# Reshaping a nanobody against a putative hydrogenase regulator

The target is a putative iron-only hydrogenase system regulator from the Terrabacteria group, possibly one domain of it.

Target sequence: MQSRVAVIGIIVEDPASVEALNELLHEFADIIIGRMGIPYHRRDISVISIAVDAPQDRTSALTGRIGALDGVSCRTAFSNLFFDAE

Starting nanobody: EVQLLESGGGEVQPGGSLRLSCAASGFISSNDLLSWYRQAPGKQREWVSYILGGGSTDYAESVKGRFTISRDNAKNTLYLQMSSLRAEDTAVYYCAKTRKVLTDNEEEVGRAVWGQGTLVTVKP

Predicted structure:
Amino acid sequence: MQSRVAVIGIIVEDPASVEALNELLHEFADIIIGRMGIPYHRRDISVISIAVDAPQDRTSALTGRIGALDGVSCRTAFSNLFFDAE
Amino acid sequence: EVQLLESGGGEVQPGGSLRLSCAASGFISSNDLLSWYRQAPGKQREWVSYILGGGSTDYAESVKGRFTISRDNAKNTLYLQMSSLRAEDTAVYYCAKTRKVLTDNEEEVGRAVWGQGTLVTVKP
């Protein structure tokens, strides 16, 4: 399976899920190459963007587990480039 | 929306086995992520295992080698075969479905749908 770089856009609407999301991201830290977060207090949401480099199945496992968190949603954009998996 | 119903829980002695089922009331896409979670009394819900539509699986370290997840797409059913059960496996077990829409370059992930849970008790 080849590796792809992707950007995962995450919206956290329920602040009770922030700890669980952070724990999940730590579990997948080996594929995360960058992270940016913006607490948007005006609407009580957090916007998180992460960049990953992983086989598509591993990225899909992360995003699927993100979707299991209450009040958390995400969308992923994959690069067109493919690399040999490490 | 698709409803999920777990079954197969019950009381078992240490070292015993149980097979949990999660029946879906409707179509499950081959792109959807199917998962098992569990929640022991007084603890947070924890992830146990997932299976992707392509058959790729993974397991929490605490259950690796003892639990096997599988799916039957024709029956819209998710399974968890549990063996070598221990007291710490006592929990309410939940199945979950995370809808995914995939293209070559994009993935959109919907909110998970959860079942009601089935209780597994491993007696001391």

The site combines a target helix, roughly Gln56 to Ala68, with a strand running through Cys74, Thr76 and Phe78. The nanobody covers the helix with its CDR loops and framework residues Tyr37, Trp47 and Trp114. Its CDR3 also lies along the strand, where Asn105, Glu107 and Val109 form backbone hydrogen bonds with the target.

Numbering is sequential along each chain and follows no antibody scheme. The structures and binding effects described here may be plausible, but all are computed rather than measured.

## E107S + R111N

In the E107S + R111N mutant, predicted recognition of the target is poorer than in the starting design, which remains the current lead. Binder Glu107 normally hydrogen-bonds to target Ser60 and Thr63, while binder Arg111 only grazes the surface. Serine may be too short to fill in, but the mutant cannot be placed reliably, so neither substitution can be singled out.

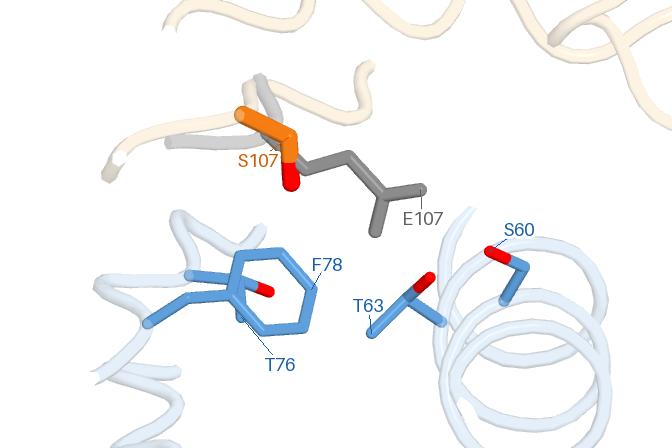
E107S beside target Ser60, Thr63, Thr76 and Phe78, with the old side chain gray, the new one orange and target residues blue. The close-ups each come from a single predicted structure, whose polar contacts are dashed; some don't hold up in repeat predictions, and the text doesn't count them.

## K100L + N105E + V109T

For K100L + N105E + V109T, we'd expect stronger binding than the current lead's, and all three carry forward. Binder Leu100 rests against target Ser60, replacing lysine's hydrogen bonds to Ser60 and Thr63. Binder Glu105 keeps the backbone bond to target Phe78 but drops those to Arg4 and Asn80. Binder Thr109 still touches target Cys74, without the backbone bond.

Meanwhile, binder Leu102 and Glu107 gain contact with target Phe78. Better nonpolar packing may outweigh the lost hydrogen bonds, though the credit belongs to the set.

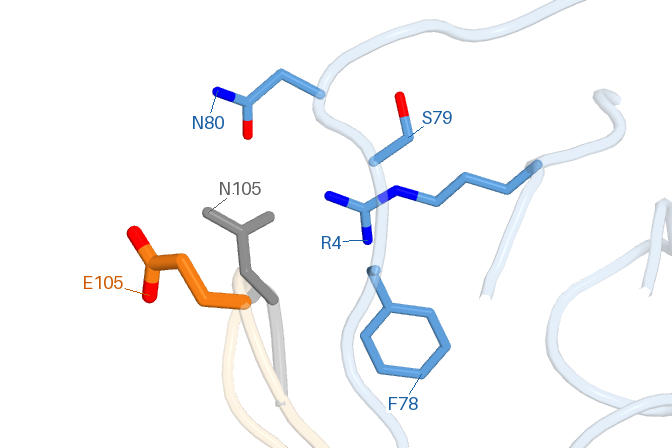
N105E near target Arg4, Phe78 and Asn80.

## Y50S + L52N + L100F

Owing to Y50S + L52N + L100F, the modelled complex weakens sharply. In the current lead, Tyr50, Leu52 and Leu100 cover target Ala61, Asp57 and Ser60, respectively. Two smaller polar residues could leave the helix exposed, and phenylalanine could crowd it, but there is no dependable structure to check.

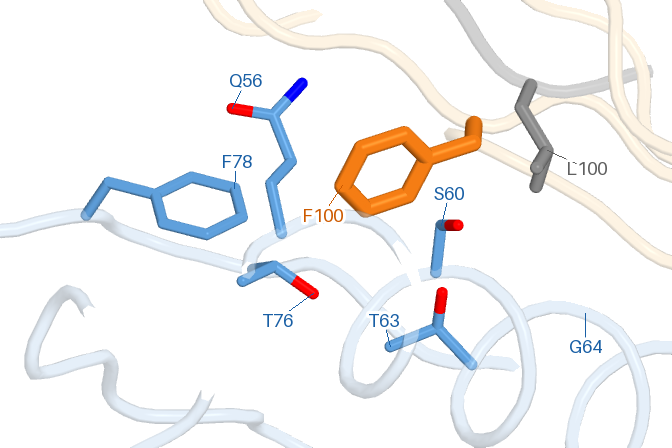
L100F near target Gln56, Ser60, Thr63 and Phe78.

## L100M + E105V

In the L100M + E105V mutant, predicted recognition is far poorer, and the binding geometry is uncertain. Flexible methionine may fit target Ser60 less snugly than leucine does. Valine could in principle keep the backbone bond to target Phe78, so the old contacts don't explain a loss this large.

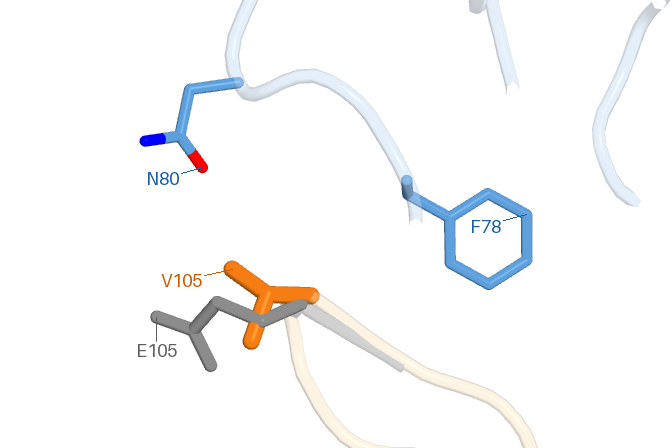
E105V beside target Phe78 and Asn80.

## T98D + E105L + E107W

For T98D + E105L + E107W, we'd expect much weaker binding than the current lead's. Binder Thr98 lies against target Gly64 and Gly67, where aspartate might bury an unpaired charge. Tryptophan may be too large for the space by target Ser60 and Phe78. No reliable arrangement emerges to test either idea or reveal the leucine's role.

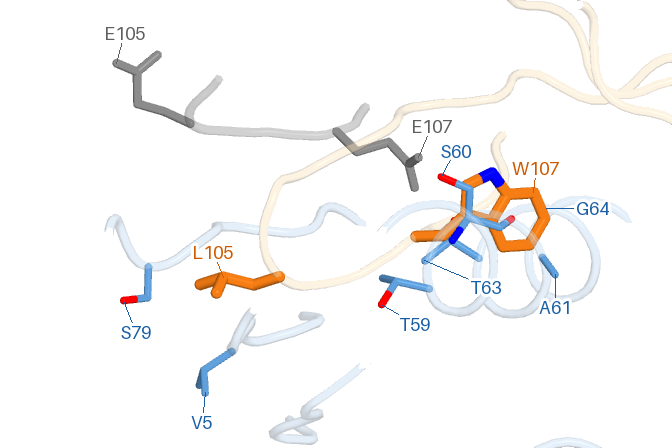
E107W and E105L, laid onto the current lead's pose, near target Ser60, Thr63 and Ser79.

## G54S + E107I

With G54S + E107I, the modelled complex strengthens, and this becomes the current lead. Binder Ser54 hydrogen-bonds to target Asp57, where glycine had no steady contact. Binder Ile107 gives up glutamate's hydrogen bonds to target Ser60 and Thr63, keeps the backbone bond to Thr76, and nestles against Thr76 and Phe78.

Isoleucine favors strands and suits an aromatic neighbor, so either substitution could be helping. Elsewhere, binder Leu33 gains contact with target Arg65, and binder Leu102 leaves target Phe78.

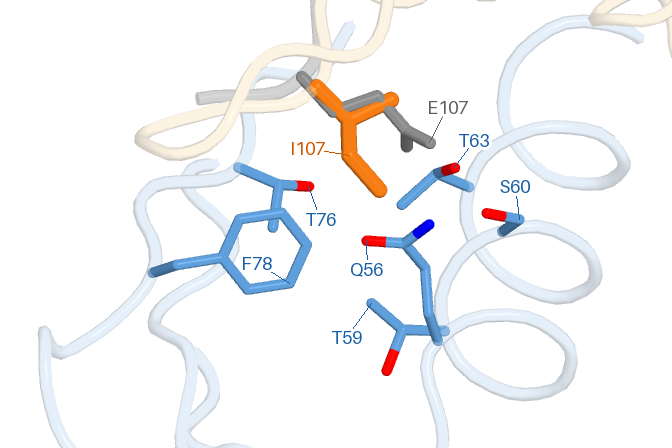
E107I among target Ser60, Thr63, Thr76 and Phe78.

## L102I

In the L102I mutant, predicted recognition is better, and the substitution is kept. Binder Leu102 sits against target Gln56, whereas isoleucine only brushes Gln56 and Ser60. Binder Leu33 also loses its contact with target Arg65. These contacts don't explain the gain; perhaps branching nearer the backbone helps shape CDR3.

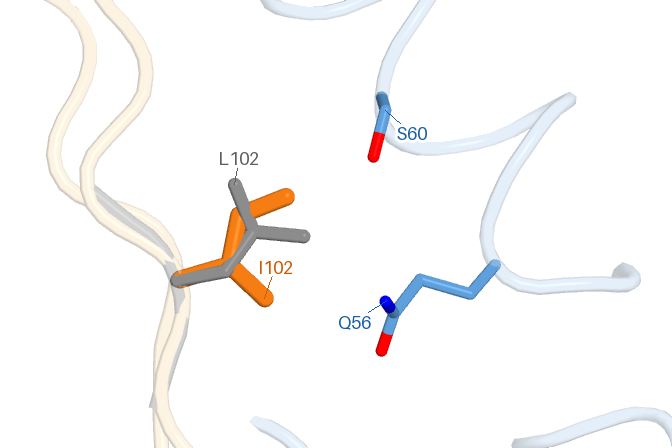
L102I beside target Gln56 and Ser60.

## R111P

For R111P, we'd expect far weaker binding than the current lead's. Binder Arg111 skims target Gly67 and Leu69 through Val72. Proline skims only Gly67, which binder Thr98 now also touches. Such light contacts suggest a backbone effect: proline's ring may distort the loop beside binder Ala112, which hydrogen-bonds to the helix.

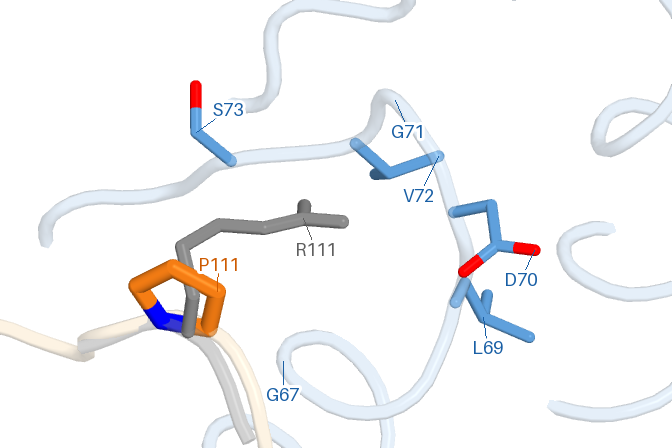
R111P near target Gly67, Asp70 and Val72.

## S56R + T98S

Owing to S56R + T98S, the complex is predicted to weaken. Binder Arg56 keeps serine's contact with target Asp57 but also reaches Arg58, bringing two positive charges together. Binder Ser98 preserves threonine's hydrogen bond and packing at target Gly64. Repulsion is therefore the likelier cause, although it isn't tested alone.

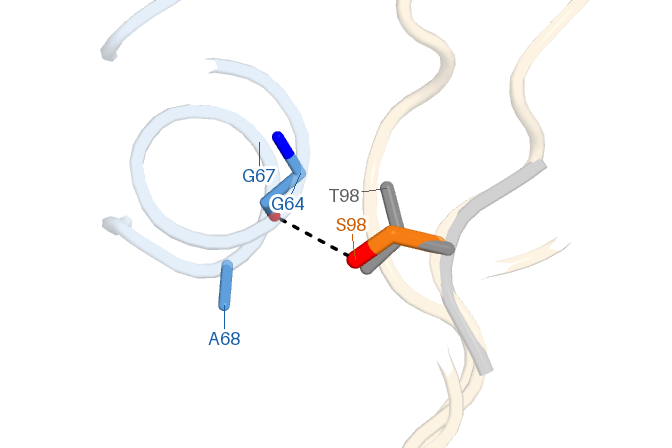
T98S beside target Gly64, Gly67 and Ala68.

## R111S + A112N

In the R111S + A112N mutant, computed recognition is much poorer. Binder Ala112 normally tucks against target Ala68 and forms a backbone bond with Gly67. Asparagine may not fit so close to the helix, though the mutant's placement is uncertain and losing arginine could also matter.

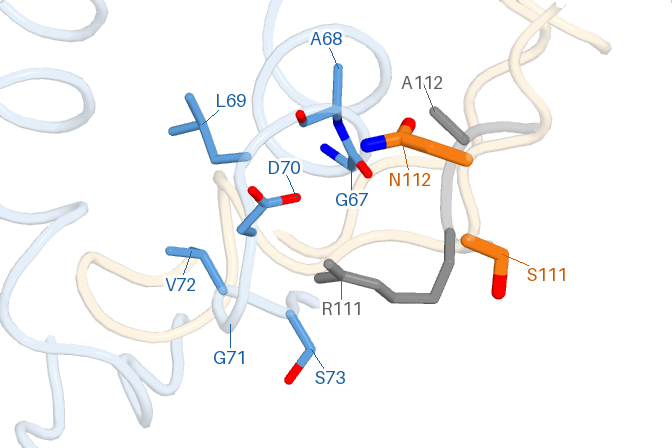
A112N and R111S, laid onto the current lead's pose, along target Gly67 through Ser73.

## I102L + E105N + A112P

For I102L + E105N + A112P, we'd expect binding well below the current lead's. Two substitutions restore starting residues: binder Leu102 grazes target Gln56, and binder Asn105 regains hydrogen bonds to target Arg4 and Asn80.

Binder Pro112 still touches target Ala68 but loses the backbone bond to Gly67, plausibly because proline has no amide hydrogen. Binder Thr98 and Tyr50 also lose their contacts with target Gly64 and Arg65, respectively. The grip on the helix seems to loosen, despite a new hydrogen bond from binder Thr109 to target Thr63.

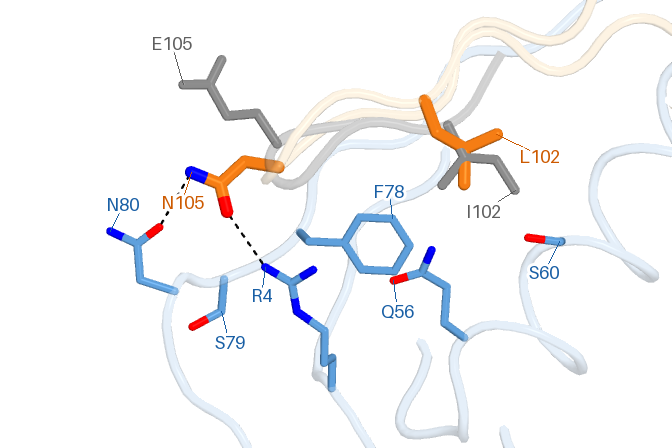
E105N and I102L near target Arg4, Gln56, Phe78 and Asn80.

## S56N + A112L

With S56N + A112L, the modelled complex weakens greatly and has no trustworthy geometry. Leucine may overfill alanine's spot against target Ala68, consistent with the other larger residues tried there. Asparagine could also disturb the contact between binder Ser56 and target Asp57.

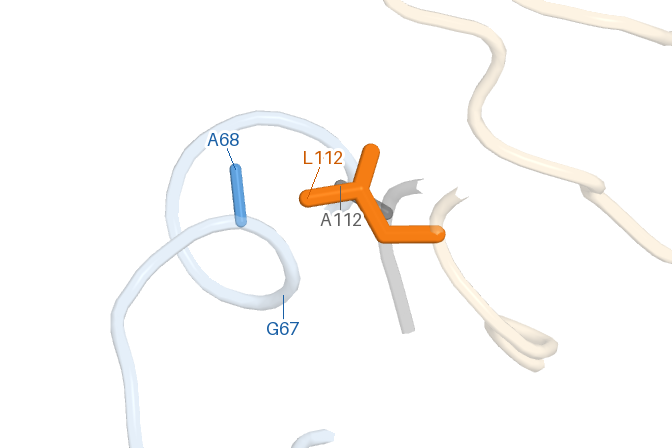
A112L beside target Gly67 and Ala68.

## I107F

In the I107F mutant, predicted recognition is far poorer. Phenylalanine keeps isoleucine's contacts with target Ser60, Thr76 and Phe78, including the backbone bond, and adds Thr59. Binder Arg111 even gains a salt bridge to target Glu13. The contacts don't account for the loss, but a bulky ring may strain a space that suits isoleucine.

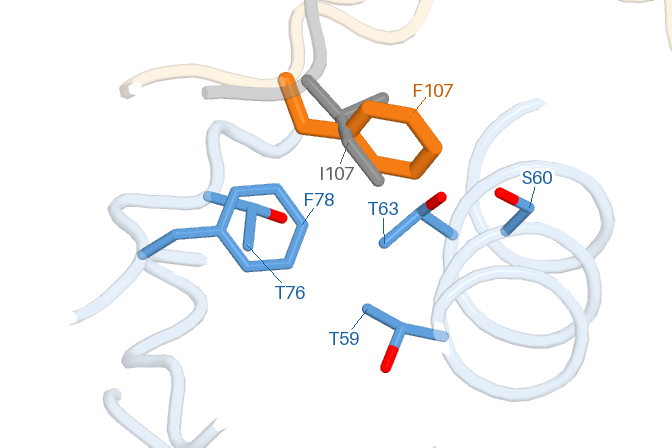
I107F among target Thr59, Ser60, Thr76 and Phe78.

## L100I + I107K + E108F

For L100I + I107K + E108F, we'd expect much weaker binding than the current lead's. Replacing binder Glu108 removes its salt bridge to target Arg75. Lysine brings a positive charge to the spot beside target Phe78, and isoleucine changes the shape facing target Ser60. Without a reliable structure, any of these could be responsible.

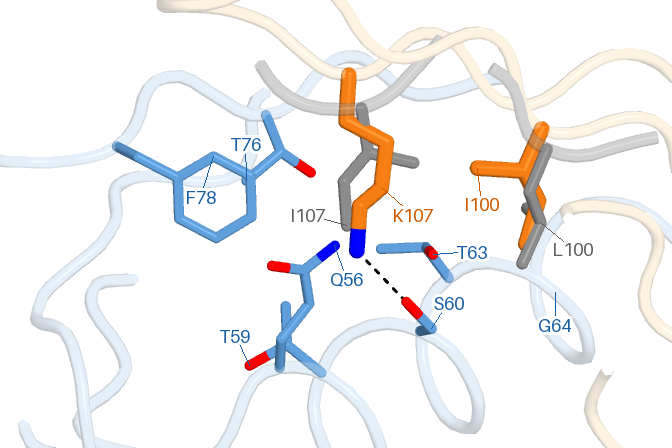
I107K and L100I near target Ser60, Thr63, Thr76 and Phe78.

## L33H + S54F

Owing to L33H + S54F, the complex is predicted to weaken substantially. Binder His33 retains leucine's contact with target Gly64 and adds a hydrogen bond to Ala61's backbone. Binder Phe54 loses serine's bond to target Asp57 and finds no steady partner. That loss, or the cost of burying polar histidine, may outweigh the new bond.

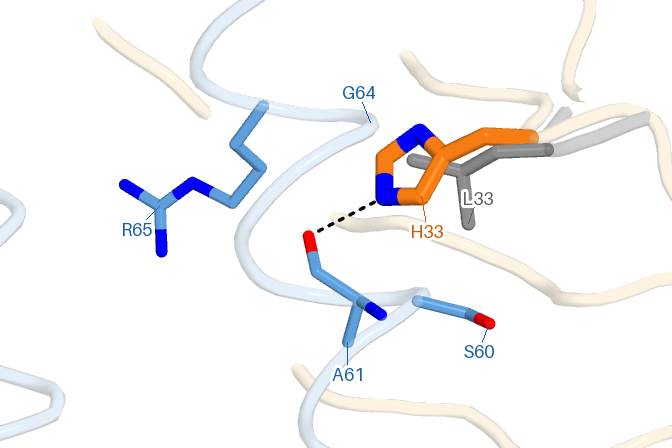
L33H beside target Ala61, Gly64 and Arg65.

## E105D

In the E105D mutant, predicted recognition is about the same, so the current lead keeps Glu105. Both residues form the backbone bond with target Phe78, which may explain why shortening the acidic side chain matters little.

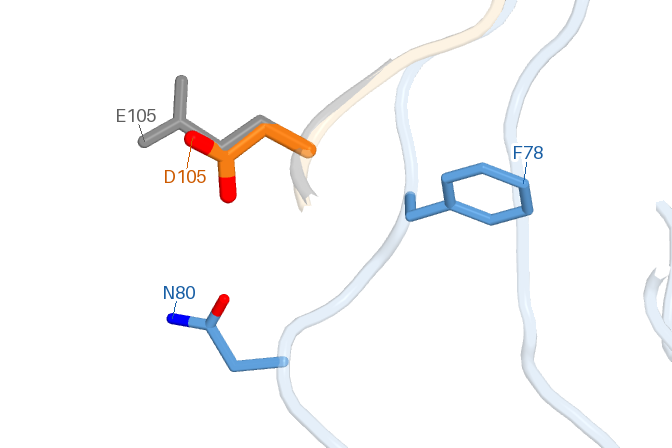
E105D beside target Phe78 and Asn80.

## What this target wants

The best design carries G54S + K100L + L102I + N105E + E107I + V109T. It is predicted to bind far better than the start, with a confidently modelled interface.

Final nanobody: EVQLLESGGGEVQPGGSLRLSCAASGFISSNDLLSWYRQAPGKQREWVSYILGSGSTDYAESVKGRFTISRDNAKNTLYLQMSSLRAEDTAVYYCAKTRLVITDEEIETGRAVWGQGTLVTVKP

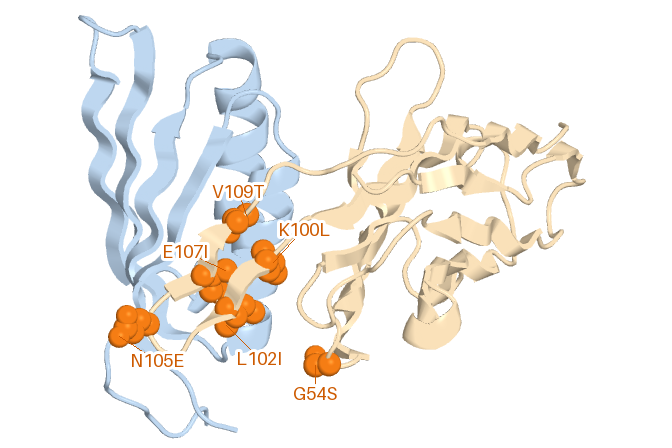
The final complex, with the target pale blue, the binder pale orange and side chains that differ from the start as orange spheres.

Along the target strand, the predictions favor backbone pairing from binder positions 105 and 107. Position 105 accepts either glutamate or aspartate. At 107 they favor medium-sized, branched isoleucine, while mutants carrying serine, lysine or an aromatic ring fare worse. Binder Glu106 and Glu108 supply negative charges for target Arg75.

Along the helix, they favor a largely nonpolar cover from binder Leu33, Tyr50, Leu52 and Leu100, supported by framework Tyr37, Trp47 and Trp114, which are never varied. Small binder residues provide the close hydrogen bonds: Ser54 to target Asp57, Thr98 to target Gly64, and Ala112's backbone to target Gly67. At binder position 102, isoleucine is preferred to leucine despite its light contact.

The predictions argue against proline at binder positions 111 and 112, extra bulk at 107 and 112, and positive charge near target Arg58. Of these warnings, only R111P and I107F rest on single substitutions; the others are inferred from combinations.